Interviewer: The target is an ArnR1-like winged helix-turn-helix domain-containing protein from Nitrososphaerota: MSKHQYRSEMGIISDILRVVLDCDRHGTIISSISRSANLSHYTAIEKCQKLIDFGLMKSTNDGRTRTFTITEKGIHFFQELQKFLETVQEIKIRY

The starting antibody Fv, numbered sequentially along each chain, is: VH: DVQLKQSGSSLVQPSQSLSVTCTVSGFSVSEGQSHWVRQSPGKGLEWLGVIYRDGKTDYNAAFISRLSITKDNSKSQVFFKMNSLQARDTAIYYCARSPRGSKRGGPLYYWGQGTSVTVSS VL: DIQVTQTPSSLSASLGGKVTITCKTSQDIDMFLAWYQHKPGKGPRLLIHYALLPAPGIPSRFSGSGSGRDYSFSISNLEPEDIATYYCLQFYDRNTFGGGTKLEIK

Modelled complex:
Amino acid sequence: MSKHQYRSEMGIISDILRVVLDCDRHGTIISSISRSANLSHYTAIEKCQKLIDFGLMKSTNDGRTRTFTITEKGIHFFQELQKFLETVQEIKIRY
Amino acid sequence: DVQLKQSGSSLVQPSQSLSVTCTVSGFSVSEGQSHWVRQSPGKGLEWLGVIYRDGKTDYNAAFISRLSITKDNSKSQVFFKMNSLQARDTAIYYCARSPRGSKRGGPLYYWGQGTSVTVSS
Amino acid sequence: DIQVTQTPSSLSASLGGKVTITCKTSQDIDMFLAWYQHKPGKGPRLLIHYALLPAPGIPSRFSGSGSGRDYSFSISNLEPEDIATYYCLQFYDRNTFGGGTKLEIK
């Protein structure tokens, strides 16, 4: 039986938002998110749609390509998420 | 550990050209973007241009006629050339890079030590 | 091109105090703004990116805020090592630095 690495849902969301934050105003496409955040294509679509539904991300379509960008609400969320994840890591280290 | 090392300081005569080499270690020049920025005495920082991962460039309009940025991925080097220097071009010239994996954006995260350039009268 | 107006051009403040620097842009830049610290003899140091987010290793006393065309940067609990010139950078379309703010601590 093989092991696989776990990543919490908050960790996955953090990775997705970080990929989108590293882009200019044009954003990035789902295949780049999938590859850079180490997600299956289906999972990347599912998580990105959830982030859009919550107003943390938005997508635009130029007729050929759907691109994803972070919203102002998403930037604020990412900031709080980083603080939370850092706190969790500190507690684990001190165990 | 990412480092940007620039070629040393220059004394340049008016109308001559400036060439600066930026050597990148810690990750490849083929990852992210390479930018050039200068700081003139008494002036602030001034963005000069960028070379993207695919080798395309974009330049500050004020410098486009005399500026050339190129790179060599195999040597992990970025090359800056500016022609027709005048006294007002006396400045410290910096190479800077976007975060790893960035295609088109991101802030300038990594900076070289600077290359002091003096244009003698 | 996107114009960036940074104010003030210089500041003087006391140790332990707080300062605020502003940048205004000629168009909406959707949070594509960064703040840098620049000391003589060193390359610029990224403090805040995407208007709000501290770069790795940046103390919480450095903070950013704003949206649209109006952005602010603050340093609280001023320390001697904060003596520097501070710049904003818009990176929405190409790149434009603000004019800089020289901070002195009295």

Designer: All structures and binding effects here are computed, not measured.

Interviewer: Gain, loss or no change from VL F32Y?

Designer: A predicted gain, and it becomes the baseline. In CDR-L1, the tyrosine lies against target D24 and R25, as the phenylalanine did. Its hydroxyl may suit that charged loop, although the new hydrogen bond forms elsewhere, between the backbones of VH S102 and target D22.

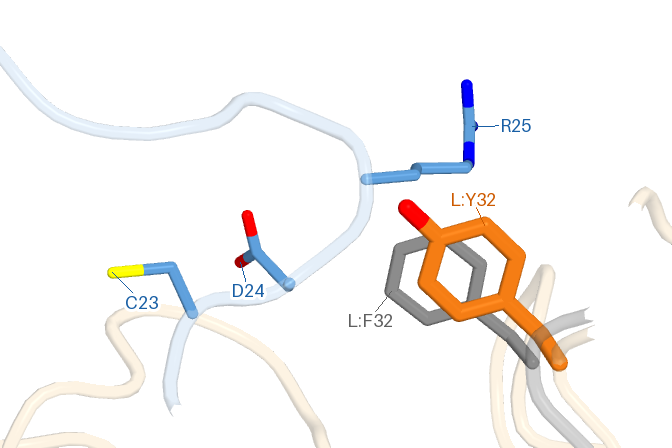
VL F32Y beside target C23, D24 and R25, with the old side chain gray, the new one orange and target residues blue. The close-ups each come from a single predicted structure, whose polar contacts are dashed; only those that persist from model to model count as bonds in the text.

Interviewer: Would VH P107V likely compromise the hold on the target?

Designer: Unlikely; the predicted hold stays about the same, so the baseline stands. Neither residue at this CDR-H3 position makes steady contact with the target. Nearby, VH S102 trades its hydrogen bond to target D22 for one to D24, and VH R104 loses its own to D24.

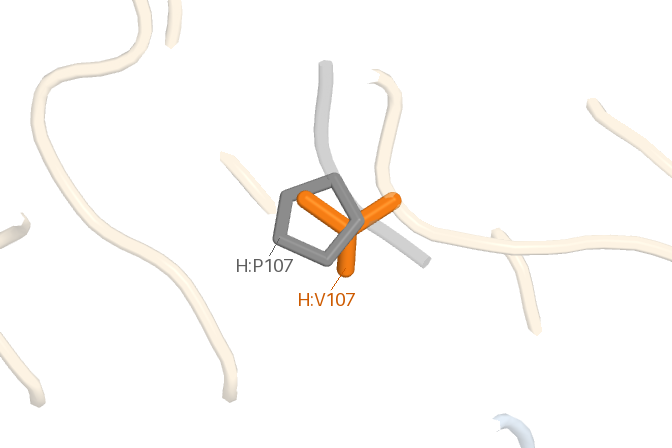
VH P107V, with no target residue close enough to show.

Interviewer: Does VL L52F/Y92A make this a weaker binder?

Designer: Yes, far weaker in the prediction. VL L52, in CDR-L2, rests on target I75 and H76 and makes a backbone hydrogen bond to Q79. VL Y92, in CDR-L3, lies against target R25 with a backbone hydrogen bond too. The variant has no reliable placement on the target. Phenylalanine may crowd the helix, or alanine may leave R25 unsupported; the pair cannot tell us which.

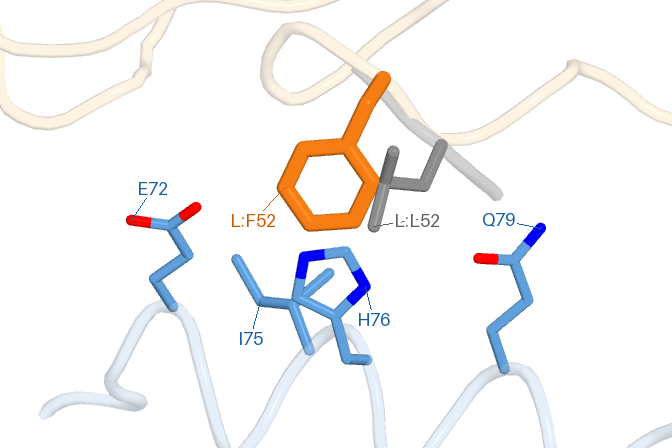
VL L52F near target E72, I75, H76 and Q79.

Interviewer: Would the VL M31W variant bind better or worse than the baseline?

Designer: Much worse, as modelled. This CDR-L1 methionine nestles against E72 and I75 on a target helix. With tryptophan, no dependable binding arrangement emerges, perhaps because a broad, rigid ring cannot follow the path of a slender chain.

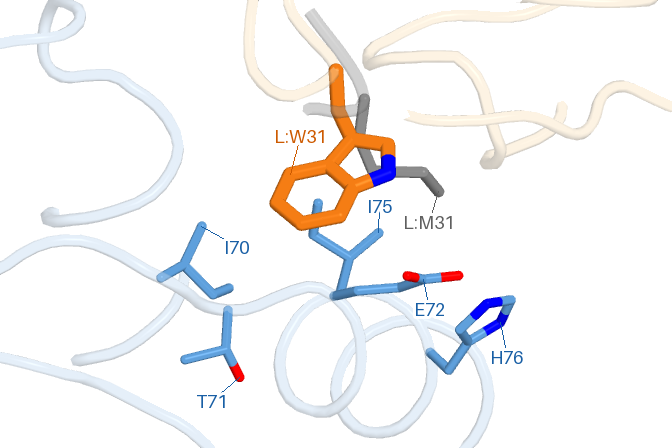
VL M31W with target I70, T71, E72, I75 and H76.

Interviewer: If VL M31I were made, would binding suffer?

Designer: Yes, predicted binding suffers badly. The methionine's contacts with target E72 and I75 give way to an uncertain placement. Isoleucine is hydrophobic and similar in size, but shorter and branched near the backbone, so shape seems to matter here.

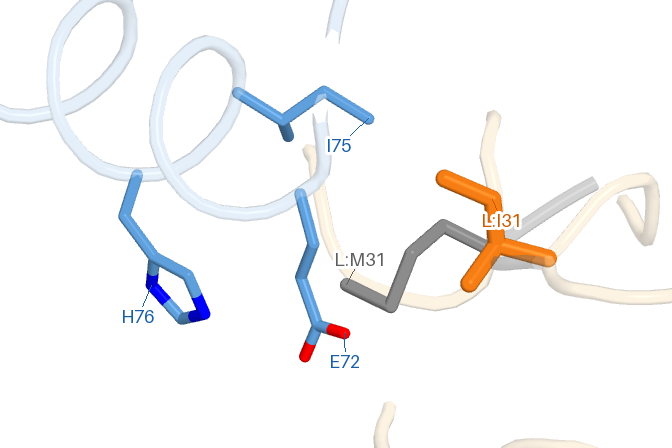
VL M31I beside target E72, I75 and H76.

Interviewer: Characterise the binding outcome of VL L53N.

Designer: Severely impaired, by prediction. This CDR-L2 leucine sits among target L21, I75, F78 and Q79, a largely hydrophobic helical patch. With asparagine, the complex cannot be modelled with confidence. A polar amide would probably give up water there without finding enough hydrogen-bond partners.

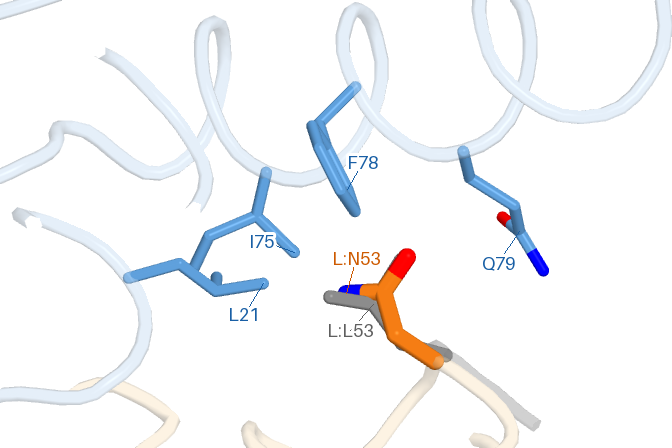
VL L53N among target L21, I75, F78 and Q79.

Interviewer: Is VL M31A a gain, a loss or no change?

Designer: A large computed loss, again without a trustworthy placement. Alanine probably cannot reach across target E72 and I75. Larger, branched and smaller replacements all fare poorly, suggesting that this spot depends on methionine's length and flexibility.

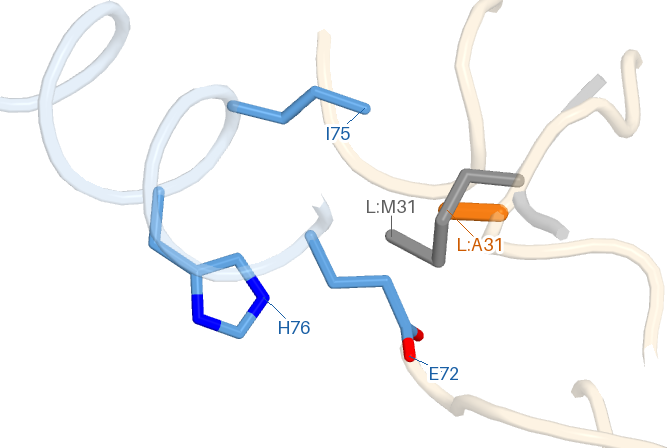
VL M31A facing target E72, I75 and H76.

Interviewer: Would VH G105N/VL L53G be likely to compromise the hold?

Designer: Yes, the predicted hold is much poorer. VH G105, in CDR-H3, only grazes target D24, whereas VL L53 covers the patch around target L21 and F78. The variant settles into no credible arrangement. Removing the leucine side chain is a plausible cause, given the asparagine result at VL 53, but the VH edit could contribute.

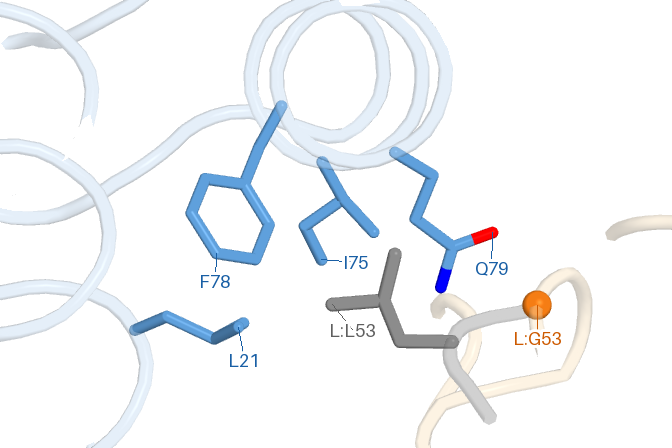
VL L53G with target L21, I75, F78 and Q79.

Interviewer: Does VL Y32G/Y92W weaken binding?

Designer: Yes, it is predicted to be weaker. Where VL Y32 lay against target D24 and R25, glycine just brushes R25. VL W92 still leans on R25 but lacks the tyrosine's backbone hydrogen bond. VH S102 and R104 lose their hydrogen bonds to target D22 and D24 respectively.

There are additions: VL D30 gains a salt bridge and a backbone hydrogen bond to target R25, and VH S102 bonds to target D24. These apparently fail to make up for the losses, though neither edit can be blamed individually.

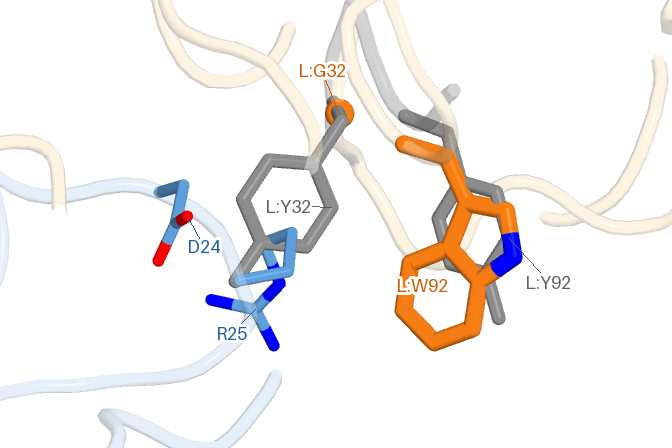
VL Y32G/Y92W beside target D24 and R25.

Interviewer: Would VH S102Q bind better or worse than the baseline?

Designer: Worse, according to the prediction. The CDR-H3 serine shares a backbone-to-backbone hydrogen bond with target D22. Glutamine instead rests against D22 and C23, and VH R104 loses its hydrogen bond to target D24. The longer side chain may shift the loop, with the new packing too little to compensate.

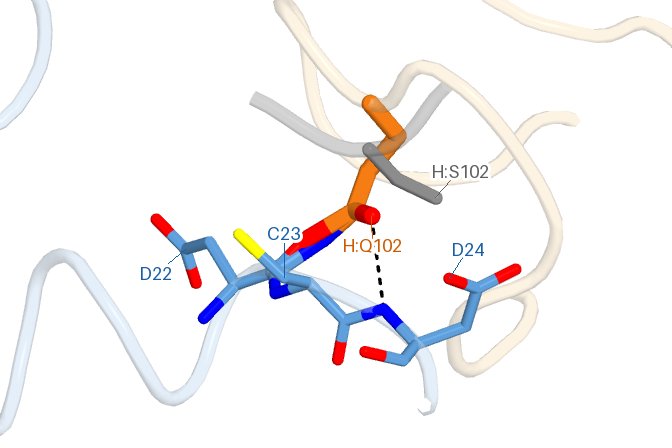
VH S102Q near target D22, C23 and D24.

Interviewer: With VH G105R/VL L53S, would binding suffer?

Designer: Yes, it is expected to suffer greatly. The glycine's faint contact with target D24 and the leucine's packing on L21, I75, F78 and Q79 give way to no convincing placement. Arginine might seem suited to an aspartate, but its effect is not isolated. Small, polar serine probably leaves the hydrophobic patch uncovered, in keeping with the other replacements at VL 53.

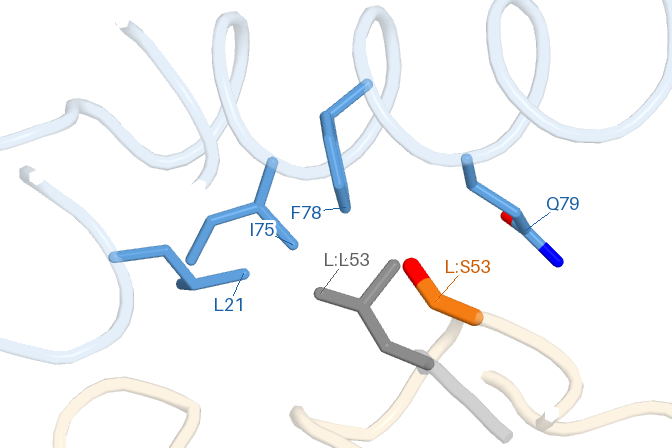
VL L53S among target L21, I75, F78 and Q79.

Interviewer: How would you characterise the outcome of VL L52I?

Designer: Improved predicted binding, making this the baseline. Isoleucine keeps the leucine's contacts with target I75 and H76 and its backbone hydrogen bond to Q79, and now also packs against Q79. VL M31 extends to target H76, and VL F91 meets target D24. The different branching seems to seat the light chain more snugly.

The gain comes despite VH S102 and R104 losing their hydrogen bonds to target D22 and D24, and VL D30 approaching the similarly charged target E72.

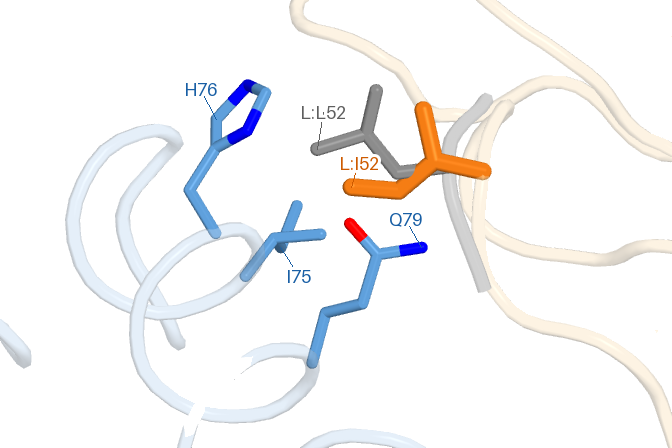
VL L52I against target I75, H76 and Q79.

Interviewer: Gain, loss or no change from VH P107E?

Designer: A large predicted loss. In this baseline the proline lightly touches target L21 and D22, while glutamate makes no lasting contact. VH P99 comes away from target D22, VL F91 leaves target D24, and VH R104 nears another positive charge, target R25. Valine was tolerated earlier, so I suspect the trouble is a negative charge near the target's acidic D22 and D24.

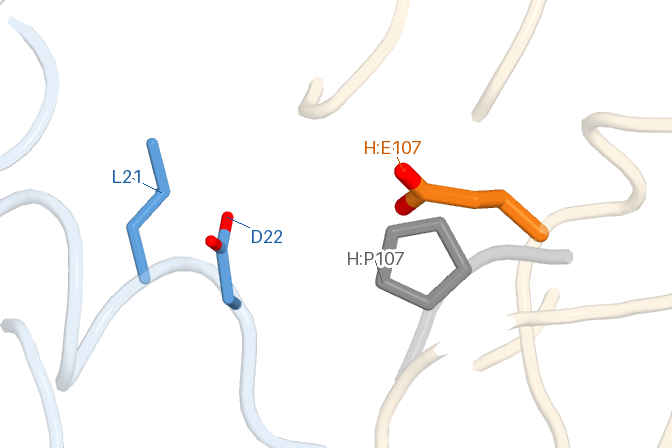
VH P107E near target L21 and D22.

Interviewer: Would VH P99K/VL D30E likely compromise the hold?

Designer: Unlikely; the hold is predicted to tighten, and both edits join the baseline. In CDR-L1, VL D30 sat near the like charge of target E72. The longer glutamate forms a salt bridge with K58 on a target strand, although VL D28 now approaches E72. In CDR-H3, lysine packs against target D22 as proline did; its charge may help, but no salt bridge appears there. The credit cannot be divided between the edits.

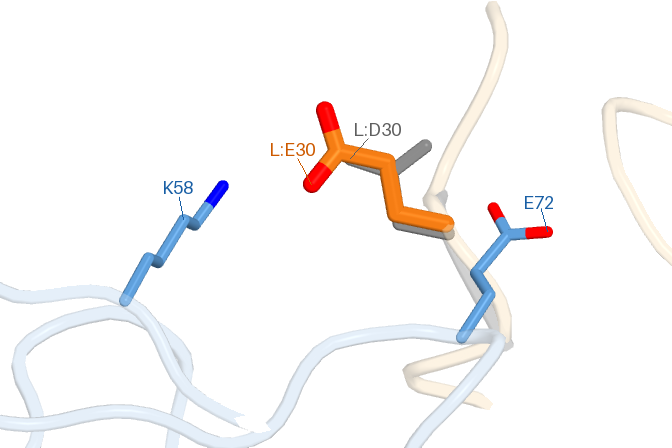
VL D30E with target K58 and E72.

Interviewer: Does VH Q33N/P107V make it a weaker binder?

Designer: No, a stronger one in the prediction, and both edits are kept. Neither glutamine nor asparagine at VH 33, in CDR-H1, contacts the target steadily. VH P107 skims target L21, D22 and C23, while valine skims D24. These contacts do not explain the gain. VH P107V alone was neutral on an earlier baseline, but that does not show that VH Q33N is responsible.

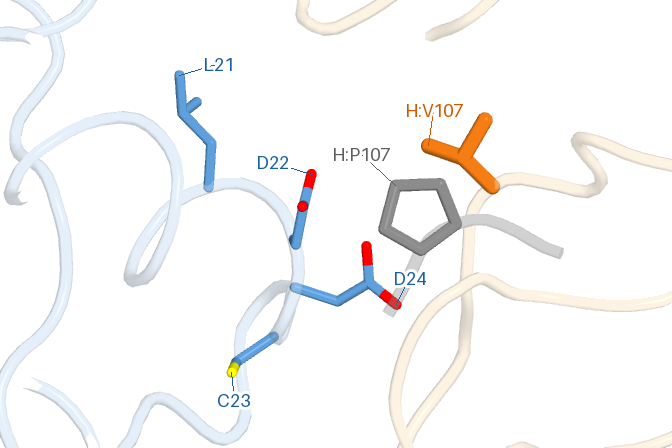
VH P107V near target L21, D22, C23 and D24.

Interviewer: Which design comes out best overall?

Designer: That last one, carrying VH Q33N/P99K/P107V and VL D30E/F32Y/L52I. It has a confidently modelled interface and is predicted to bind far better than the start: VH: DVQLKQSGSSLVQPSQSLSVTCTVSGFSVSEGNSHWVRQSPGKGLEWLGVIYRDGKTDYNAAFISRLSITKDNSKSQVFFKMNSLQARDTAIYYCARSKRGSKRGGVLYYWGQGTSVTVSS VL: DIQVTQTPSSLSASLGGKVTITCKTSQDIEMYLAWYQHKPGKGPRLLIHYAILPAPGIPSRFSGSGSGRDYSFSISNLEPEDIATYYCLQFYDRNTFGGGTKLEIK

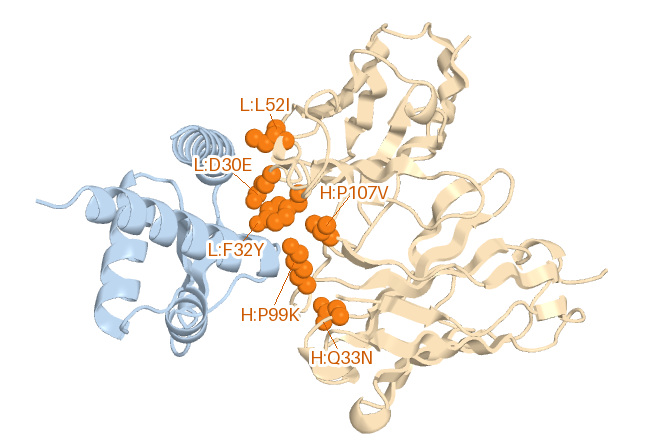
The final complex, with the target pale blue, the binder pale orange and side chains that differ from the start as orange spheres.

Interviewer: What does this target want from a binder?

Designer: The predictions favor closely fitted hydrophobic side chains on the helical surface around target I75: methionine at VL 31, isoleucine at VL 52 and leucine at VL 53. Beside them, VL Y50 packs on target L21 and I75 and hydrogen-bonds to the L21 backbone.

At the target's D24 and R25 loop, they favor tyrosines at VL 32 and 92. The best design also pairs VL E30 with target K58, sets VH K99 and R100 against target D22, and has R100 hydrogen-bonding to target S36.

They disfavor bulky, branched or tiny replacements at VL 31, polar or missing side chains at VL 53, glutamine in place of serine at VH 102, and glutamate at VH 107, near the target's aspartates.